# Mutating a nanobody against an actinomycete ABM domain protein

The target was an ABM domain-containing protein from Actinomycetes.

Target sequence: MSDQNDVTDAQQRATELWTTTQPGVPLFMNVTLTIQPERREEFLTVLREVLPAARAEPNCSYLHVGQSMTDPDVFVLSEGWHDLAEYRDVVLPKPYFQTYLKISESTYARPRIVVPLTSVEPM

Starting nanobody, numbered sequentially along the chain: QVQLQESGGGLVEAGGSLRLSCLGSGLFYSFYEVGWFRQAPGKEREFVASIVLLTGGTNYADSVKGRFTISRDNAKNTVYLQMSSLKPEDTAVYYCAGKDIYNDEVWGQGTQVTVSS

The two are predicted to dock like this:
Amino acid sequence: MSDQNDVTDAQQRATELWTTTQPGVPLFMNVTLTIQPERREEFLTVLREVLPAARAEPNCSYLHVGQSMTDPDVFVLSEGWHDLAEYRDVVLPKPYFQTYLKISESTYARPRIVVPLTSVEPM
Amino acid sequence: QVQLQESGGGLVEAGGSLRLSCLGSGLFYSFYEVGWFRQAPGKEREFVASIVLLTGGTNYADSVKGRFTISRDNAKNTVYLQMSSLKPEDTAVYYCAGKDIYNDEVWGQGTQVTVSS
């Protein structure tokens, strides 16, 4: 299976080049999740478990989560992380965060909507 | 759902130039990084260039440094690859790919670039 070997080599090189080279760049974002109605309680269970650990991360600046007042299956996370590269390369790969992401993603009714943001005020 | 569509490929003489475009539909701004990759017949897919959409930071494969320039126009949901000083070994199908902060990837269908000697 030469295709798998070729893909693995190219994929490894591409992965190395997808990484940002500017540490200390903050990440602000709003993430909208729409959850399958029959799996909403499963989603809320893992969300409530991940939040204290995620907020305790030294990289976490803020993390707030709300449920839509008009659609009980819609949730919006408002997130700030001090260092984008550390969030992506250190925080996201942690087992507790990956466990949350795997289960959470299985409950989505549609793909997450991520809006990355910059601050309009000085940090 | 985000979709990516490449354009601008074609036949060009060695030493010539082409500009590739990667147009995103849907939530293009959800991508953290967009890159160009290429695959020649019988070869493995290889990285060409990438740009971090939020910061504008760029990376290039050694084989294209000084000849190719990646750029973005976030208002148009478009990433460009300006290729100059083209060589026959640049002949390939060029793919655009986007990756969000969660490493979820979307790939375009590719555009053929053929450089004749």
């Amino acid at each position: 299976m030469s295709d798998q070997n070729d893909v693995t080599d190219a994929q490894q090189r591409a992965t190395e080049l997808w990484t940002t080279t500017q540490p200390g760049v903050p990440l602000f974002m709003n993430v909208t999740l729409t959850i399958q109605p029959e799996r909403r309680e499963e989603f809320l269970t893992v969300l409530r478990e991940v939040l204290p650990a995620a907020r305790a991360e030294p990289n976490c600046s803020y993390l707030h989560v709300g449920q839509s007042m008009t659609d009980p299956d819609v949730f919006v996370l408002s997130e700030g992380w001090h260092d984008l590269a550390e969030y992506r390369d250190v925080v996201l790969p942690k087992p507790y965060f990956q466990t949350y992401l795997k289960i959470s993603e299985s409950t989505y009714a549609r793909p997450r909507i991520v809006v990355p943001l910059t601050s309009v005020e000085p940090m | 759902q985000v979709q990516l569509q490449e354009s601008g490929g074609g036949l060009v003489e060695a030493g010539g130039s082409l500009r590739l475009s990667c147009l995103g539909s849907g939530l293009f701004y959800s991508f953290y990084e967009v890159g160009w990759f290429r695959q020649a017949p019988g070869k493995e897919r290889e990285f060409v260039a990438s740009i971090v959409l939020l910061t504008g930071g760029t990376n290039y494969a050694d084989s294209v440094k000084g000849r190719f320039t990646i750029s973005r126009d976030n208002a148009k949901n478009t990433v460009y690859l300006q290729m100059s000083s083209l060589k026959p070994e640049d002949t390939a199908v060029y793919y655009c790919a986007g990756k969000d902060i969660y490493n979820d990837e979307v790939w375009g269908q590719g555009t053929q670039v053929t450089v004749s000697s």

All structures and changes in binding described here were computed, and none was checked by experiment.

## 1. Thr55→Arg and Asp104→Tyr

Relative to the starting design, Thr55→Arg with Asp104→Tyr weakened the predicted interaction. Thr55, in CDR2, had only grazed target Gln22 and Val25, while Asp104, in CDR3, had formed a salt bridge with target Arg112. Tyrosine cannot replace that charge pair, but the mutant could not be placed reliably on the target, so the cause remained uncertain. The starting design stayed as the current lead.

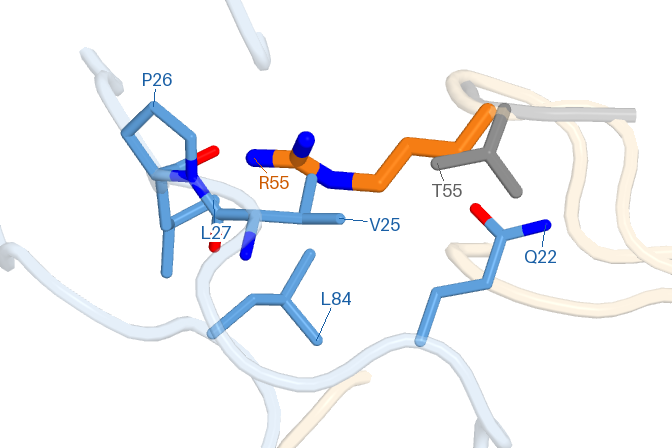
Thr55→Arg laid onto the earlier pose near target Gln22 and Val25, with the old side chain gray, the new one orange and target residues blue. Here and below, any dashes link polar atoms that lie close in one sampled model; a bond that most other predictions lack is treated as absent in the text.

## 2. Lys99→Ser

Lys99→Ser in CDR3 gave a binder likely on par with the current lead, and was not kept. Lysine had rested against target Trp18, close to the like charge of target Arg88. Serine retained the tryptophan contact without that charge, and the pose shifted, bringing binder Asn103 and Glu105 against target Arg13. Any relief of repulsion apparently brought no net benefit.

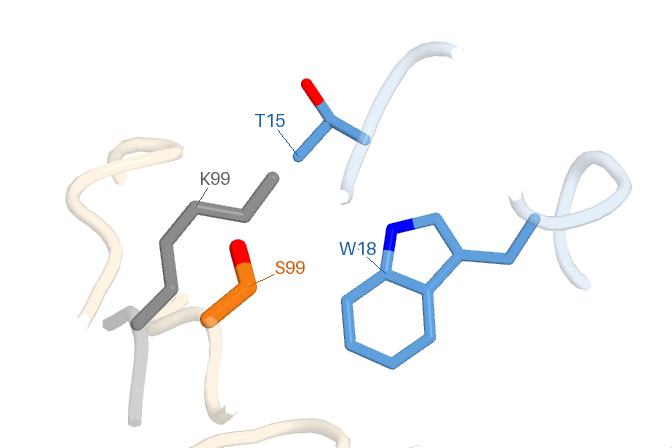
Lys99→Ser beside target Thr15 and Trp18.

## 3. Ile101→Val

Ile101→Val did not alter the predicted association and was set aside. This CDR3 isoleucine had reached target Leu27, Met29, Leu84, Tyr87 and Arg88, a largely hydrophobic patch spanning strand and helix. Valine, one carbon shorter, lost Tyr87 and Arg88 but held the rest, which seemed sufficient in this background.

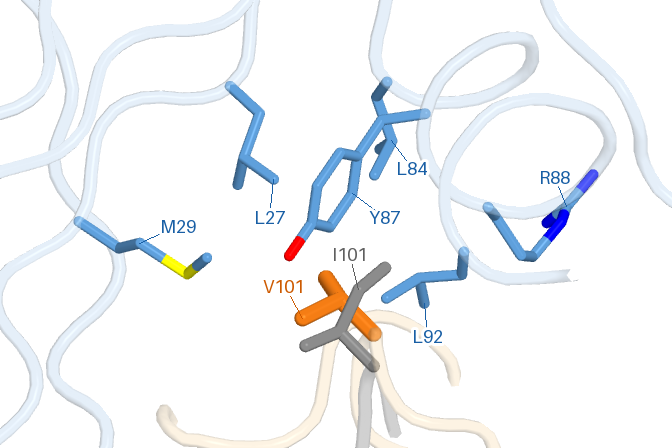
Ile101→Val among target Leu27, Met29, Leu84, Tyr87 and Arg88.

## 4. Leu27→Met

With Leu27→Met in the binder's CDR1, binding was likely to be comparable. Both side chains lay against target Ile113, as might be expected of similarly sized hydrophobic residues. A salt bridge appeared elsewhere, between binder Glu44 and target Arg13, but the current lead stood.

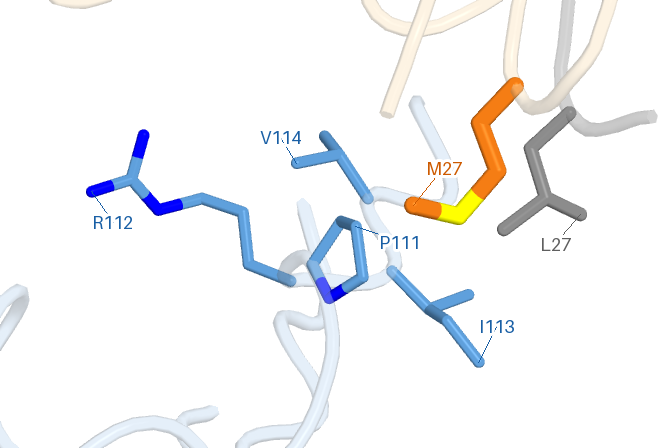
Binder Leu27→Met next to target Ile113.

## 5. Ser50→Pro and Leu54→Trp

Introducing Ser50→Pro and Leu54→Trp into CDR2 brought a predicted improvement in binding, and this mutant became the current lead. Ser50 had made no lasting contact, whereas proline brushed target Leu17, Trp18 and Thr20. Leu54 had leaned on target Thr118, but the larger indole spread over the hydrophobic side chains of target Leu27, Met29, Val114 and Pro116.

Binder Asp100 also gained a salt bridge to target Arg112, while binder Ile101 lost target Leu27. Extra nonpolar burial may have helped, though the two mutations could not be credited separately.

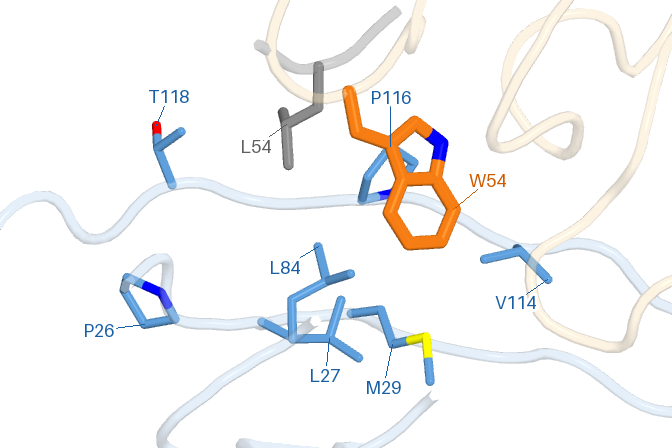
Leu54→Trp with target Leu27, Met29, Val114, Pro116 and Thr118.

## 6. Gly57→Arg

Modelled with the target, the Gly57→Arg mutant seemed no different as a binder and was not retained. This CDR2 glycine had scarcely reached target Thr20. Arginine lay along target Gln22 without finding a charged partner, and binder Pro50 settled against target Trp18. The site apparently had room for a long side chain but little use for it.

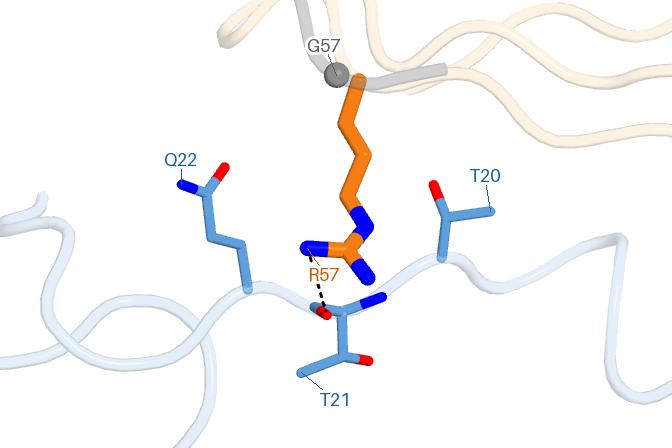
Gly57→Arg beside target Thr20, Thr21 and Gln22.

## 7. Trp54→Ile

Trp54→Ile made the predicted interaction neither stronger nor weaker, so tryptophan stayed. Isoleucine kept only target Pro116 from the patch the indole had covered, and the salt bridge from binder Asp100 disappeared. However, binder Ile101 regained target Leu27 and binder Tyr102 reached target Val114. CDR3 may thus have covered the vacated surface, and the earlier gain did not seem to require tryptophan itself.

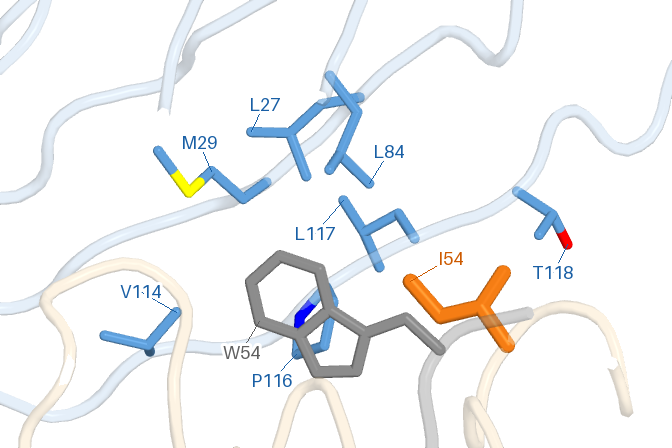
Trp54→Ile facing target Leu27, Met29, Val114 and Pro116.

## 8. Ser30→Gln and Ile101→Met

Ser30→Gln with Ile101→Met gave a binder likely to match the current lead, and neither was carried forward. In CDR1, glutamine preserved serine's hydrogen bond to the backbone of target Val114 and added packing against that residue and Ile113. Methionine kept isoleucine's contacts with target Leu84, Tyr87 and Arg88 and extended to Leu92. Touching more surface did not, in this case, amount to a gain.

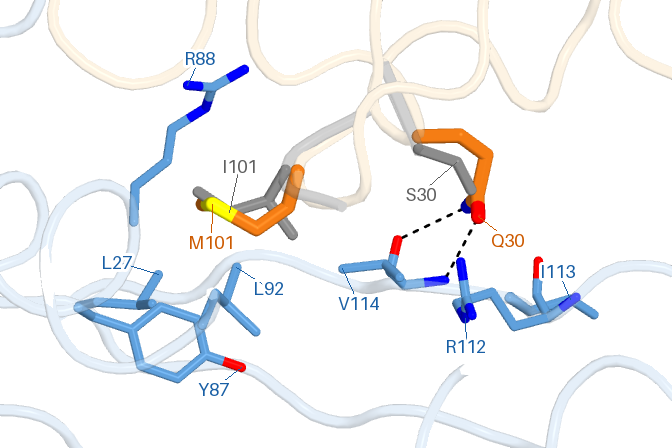
Ile101→Met and Ser30→Gln with target Tyr87, Arg88, Leu92, Ile113 and Val114.

## 9. Ser30→Asn

Ser30→Asn strengthened the predicted association, and the mutant became the current lead. Where serine had hydrogen-bonded to the backbone of target Val114, asparagine bonded to the backbones of both Arg112 and Val114 and also lay against the valine. Binder Asn103 picked up a hydrogen bond to target Arg88 as well.

An amide can donate and accept at once, which suits exposed backbone along a strand. Asparagine's length probably mattered too, since the longer glutamine had not bonded to Arg112.

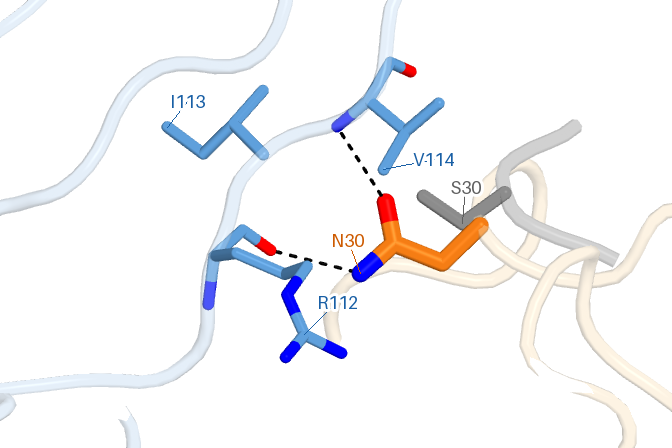
Ser30→Asn alongside target Arg112, Ile113 and Val114.

## 10. Tyr102→Leu

With Tyr102→Leu in CDR3, binding was likely to be poorer, and tyrosine was kept. The ring had lain against target Leu92 and Arg112. Leucine held Leu92 and touched target Leu101 but gave up the arginine, while binder Ile101 lost target Leu84. A flat aromatic ring probably suited this mixture of leucine and arginine surfaces better than a branched aliphatic group.

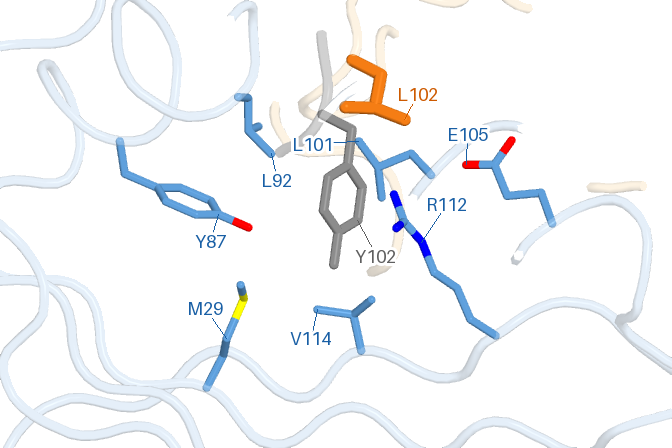
Tyr102→Leu among target Leu92, Leu101 and Arg112.

## 11. Asn30→Phe and Glu105→Val

Introducing Asn30→Phe and Glu105→Val into the binder produced a predicted decline, and both were dropped. Phenylalanine still touched target Val114, but its ring could not make asparagine's hydrogen bonds to the target backbone. In CDR3, valine traded glutamate's marginal contact with target Trp18 for one with Thr15. The lost hydrogen bonds were a plausible cause, although the valine may have contributed.

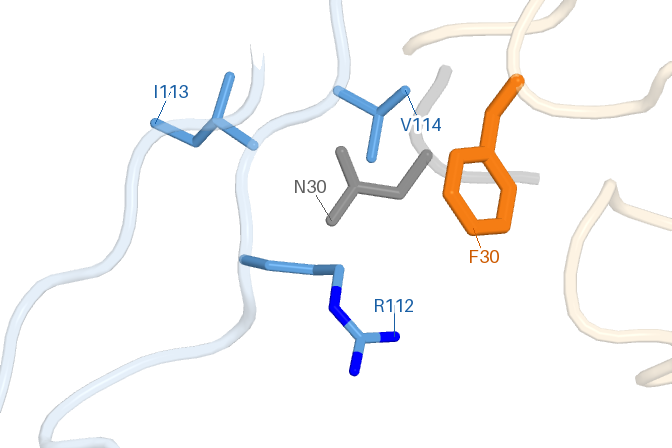
Asn30→Phe beside target Arg112 and Val114.

## 12. Gly57→Ser and Asn103→Tyr

The mutant carrying Gly57→Ser and Asn103→Tyr seemed a stronger binder in the model and became the current lead. Serine just reached target Thr19, where glycine had no persistent contact. In CDR3, asparagine's hydrogen bond to target Arg88 gave way to a tyrosine that bonded to that residue's backbone and lay against target Thr15, Leu17 and Arg88.

Binder Glu33 and Lys99 gained hydrogen bonds to the backbone of target Trp18 and Glu16, respectively, while binder Phe47 and Ile101 lost some packing. Tyrosine made the more visible change, but the effect belonged to the pair.

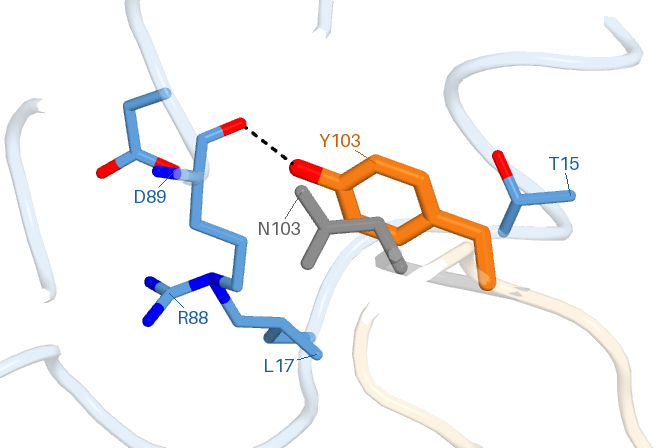
Asn103→Tyr with target Thr15, Leu17, Arg88 and Asp89.

## 13. Val52→Ser

Val52→Ser in CDR2 made the predicted interaction stronger and was adopted into the current lead. Valine had pressed against target Thr19, whereas serine hardly touched Thr20. The larger change involved binder Glu33, which gave up target Trp18 and a bond to the Thr19 backbone, settled against Thr19, and hydrogen-bonded to both backbone and side chain of Thr20. The smaller, polar residue probably let this threonine-rich loop sit more comfortably against the glutamate.

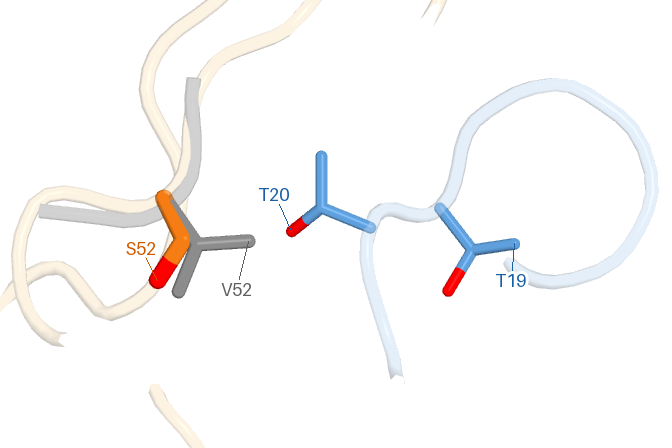
Val52→Ser beside target Thr19 and Thr20.

## 14. Glu105→Leu

Glu105→Leu in the binder gave a likely poorer partner than the current lead and was discarded. Both side chains only skimmed target Trp18. Binder Glu33 moved from target Thr19 back to Trp18, while binder Phe37 and Glu44 gained contacts with target Ala14 and Arg13. These changes did not clearly explain the loss, though the valine tried here had also been part of a weaker mutant.

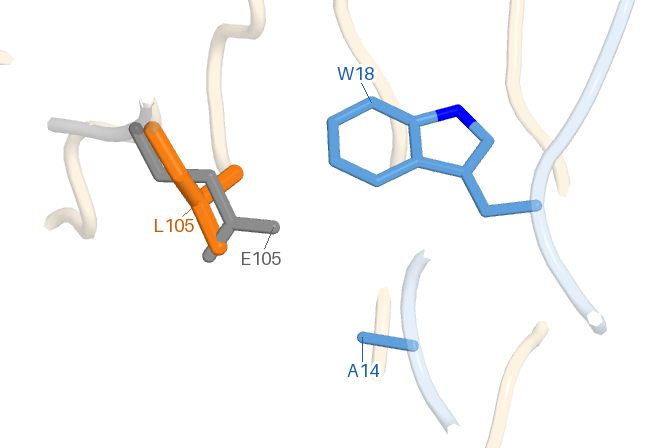
Binder Glu105→Leu near target Ala14 and Trp18.

## 15. Ile101→Val and Asp104→Ala

Together, Ile101→Val and Asp104→Ala greatly weakened the predicted association and were rejected. Isoleucine had contacted target Leu27, Tyr87 and Arg88, with a backbone hydrogen bond to the arginine. Asp104 had sat near the like charge of target Glu105, and alanine made no stable contact.

The pose shifted, leaving valine against target Trp18 and detaching binder Leu27 from target Ile113 and binder Asn30 from the target backbone. Since valine alone had been tolerated earlier, the damage may have depended on the combination or on the changed background.

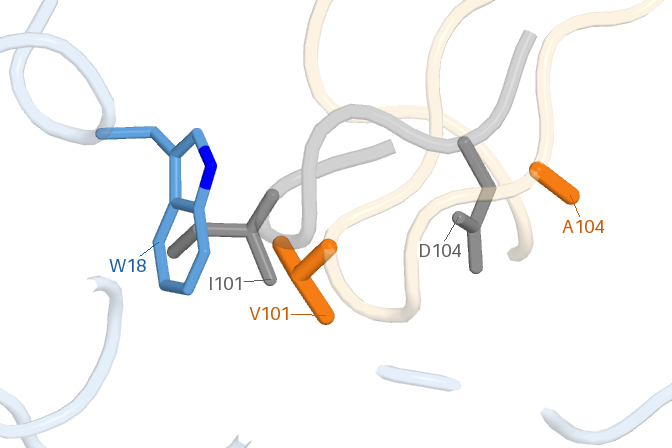
Ile101→Val and Asp104→Ala near target Trp18, with the old binder laid onto the new pose.

## 16. Tyr103→Leu

With Tyr103→Leu, binding was likely to be poorer, so the current lead stood. Tyrosine had by then been resting on target Arg88 and hydrogen-bonding to target Asp89. Leucine kept the packing but had no hydroxyl for the aspartate, and the backbones of binder Asp100 and Ile101 lost their hydrogen bonds to Arg88. Leucine may have fitted this charged helix surface poorly.

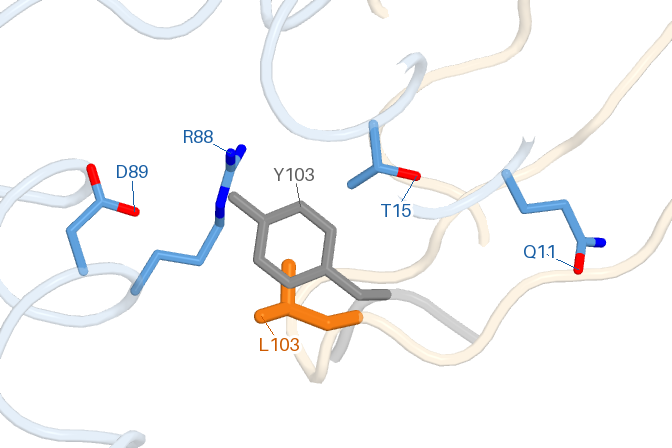
Tyr103→Leu beside target Arg88 and Asp89.

## 17. Tyr103→Gly and Asp104→Ala

Introducing Tyr103→Gly and Asp104→Ala produced no predicted shift in binding, and neither was kept. Neither new residue held onto the target. Tyrosine's contacts and the same backbone bonds to target Arg88 vanished, and binder Trp54 lost target Leu84, though binder Ser57 gained target Thr20.

Removing the aspartate from near target Glu105 may have offset the losses, or glycine may have let the loop relax. Either way, the missing hydrogen bonds did not always carry a net cost.

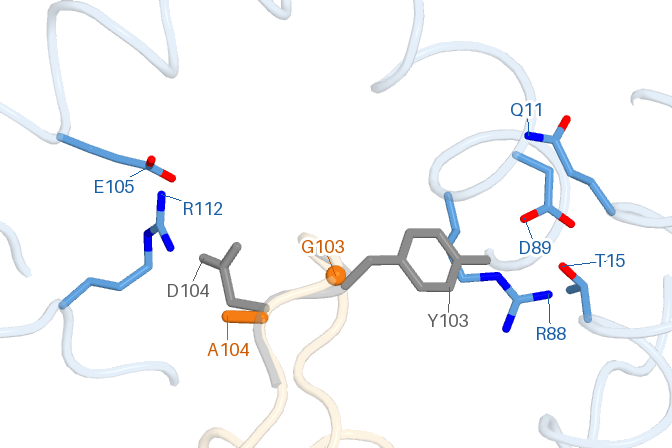
Tyr103→Gly and Asp104→Ala with target Arg88, Asp89, Glu105 and Arg112.

## 18. Tyr102→Arg

Modelled with the target, the Tyr102→Arg mutant seemed a much weaker binder and was rejected. Arginine formed a salt bridge with target Glu105 but abandoned tyrosine's contacts with target Leu92, Leu101 and Arg112. The losses spread to CDR1, where binder Leu27 left target Ile113 and binder Tyr32 left target Leu84. As with leucine here, removing the ring appeared costly, and a charge pair did not make up for it.

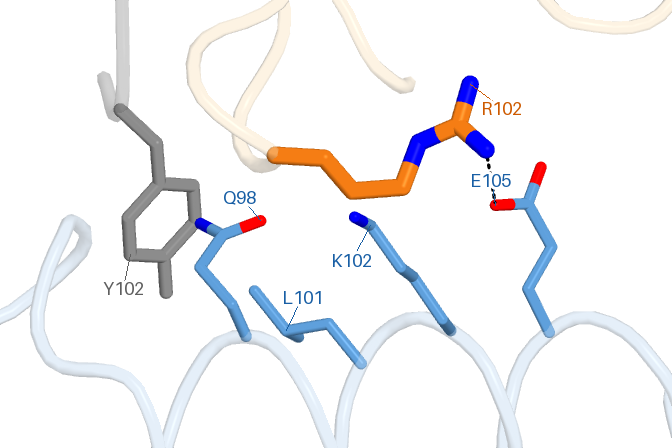
Tyr102→Arg near target Leu101 and Glu105, with the old binder laid onto the new pose.

## The resulting design

The best design overall was mutant 13, carrying Ser30→Asn, Ser50→Pro, Val52→Ser, Leu54→Trp, Gly57→Ser and Asn103→Tyr. It was predicted to bind far better than the starting nanobody, with moderate confidence in the modelled interface.

Its sequence: QVQLQESGGGLVEAGGSLRLSCLGSGLFYNFYEVGWFRQAPGKEREFVAPISLWTGSTNYADSVKGRFTISRDNAKNTVYLQMSSLKPEDTAVYYCAGKDIYYDEVWGQGTQVTVSS

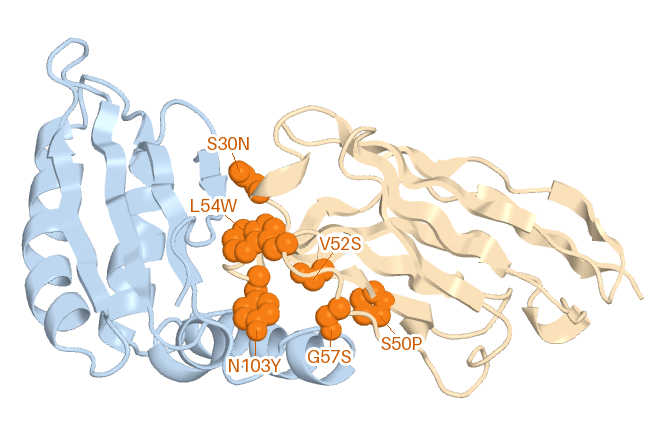
The whole final complex, with the target pale blue, the binder pale orange and side chains that differ from the start as orange spheres.

## What this target wants from a binder

The predictions favored a short amide at binder position 30 for the backbone of target Arg112 and Val114, and tyrosine at 102 against target Leu92, Leu101 and Arg112. They also favored a small polar residue at 52, leaving binder Glu33 bonded to target Thr20 and paired with Arg88. Binder Phe37, Phe47, Pro50, Ala97 and Lys99 surrounded target Trp18.

Hydrophobic side chains at binder positions 27, 54 and 101 covered the target's nonpolar surfaces, with some latitude in size. Tyrosine at 103 suited target Arg88 and Asp89, although it was dispensable when Asp104 was also replaced.

The models argued against leucine or arginine at binder position 102, leucine at 103, and aliphatic replacements for binder Glu105. They also disfavored, as pairs, Ile101→Val with Asp104→Ala, Thr55→Arg with Asp104→Tyr, and Asn30→Phe with Glu105→Val.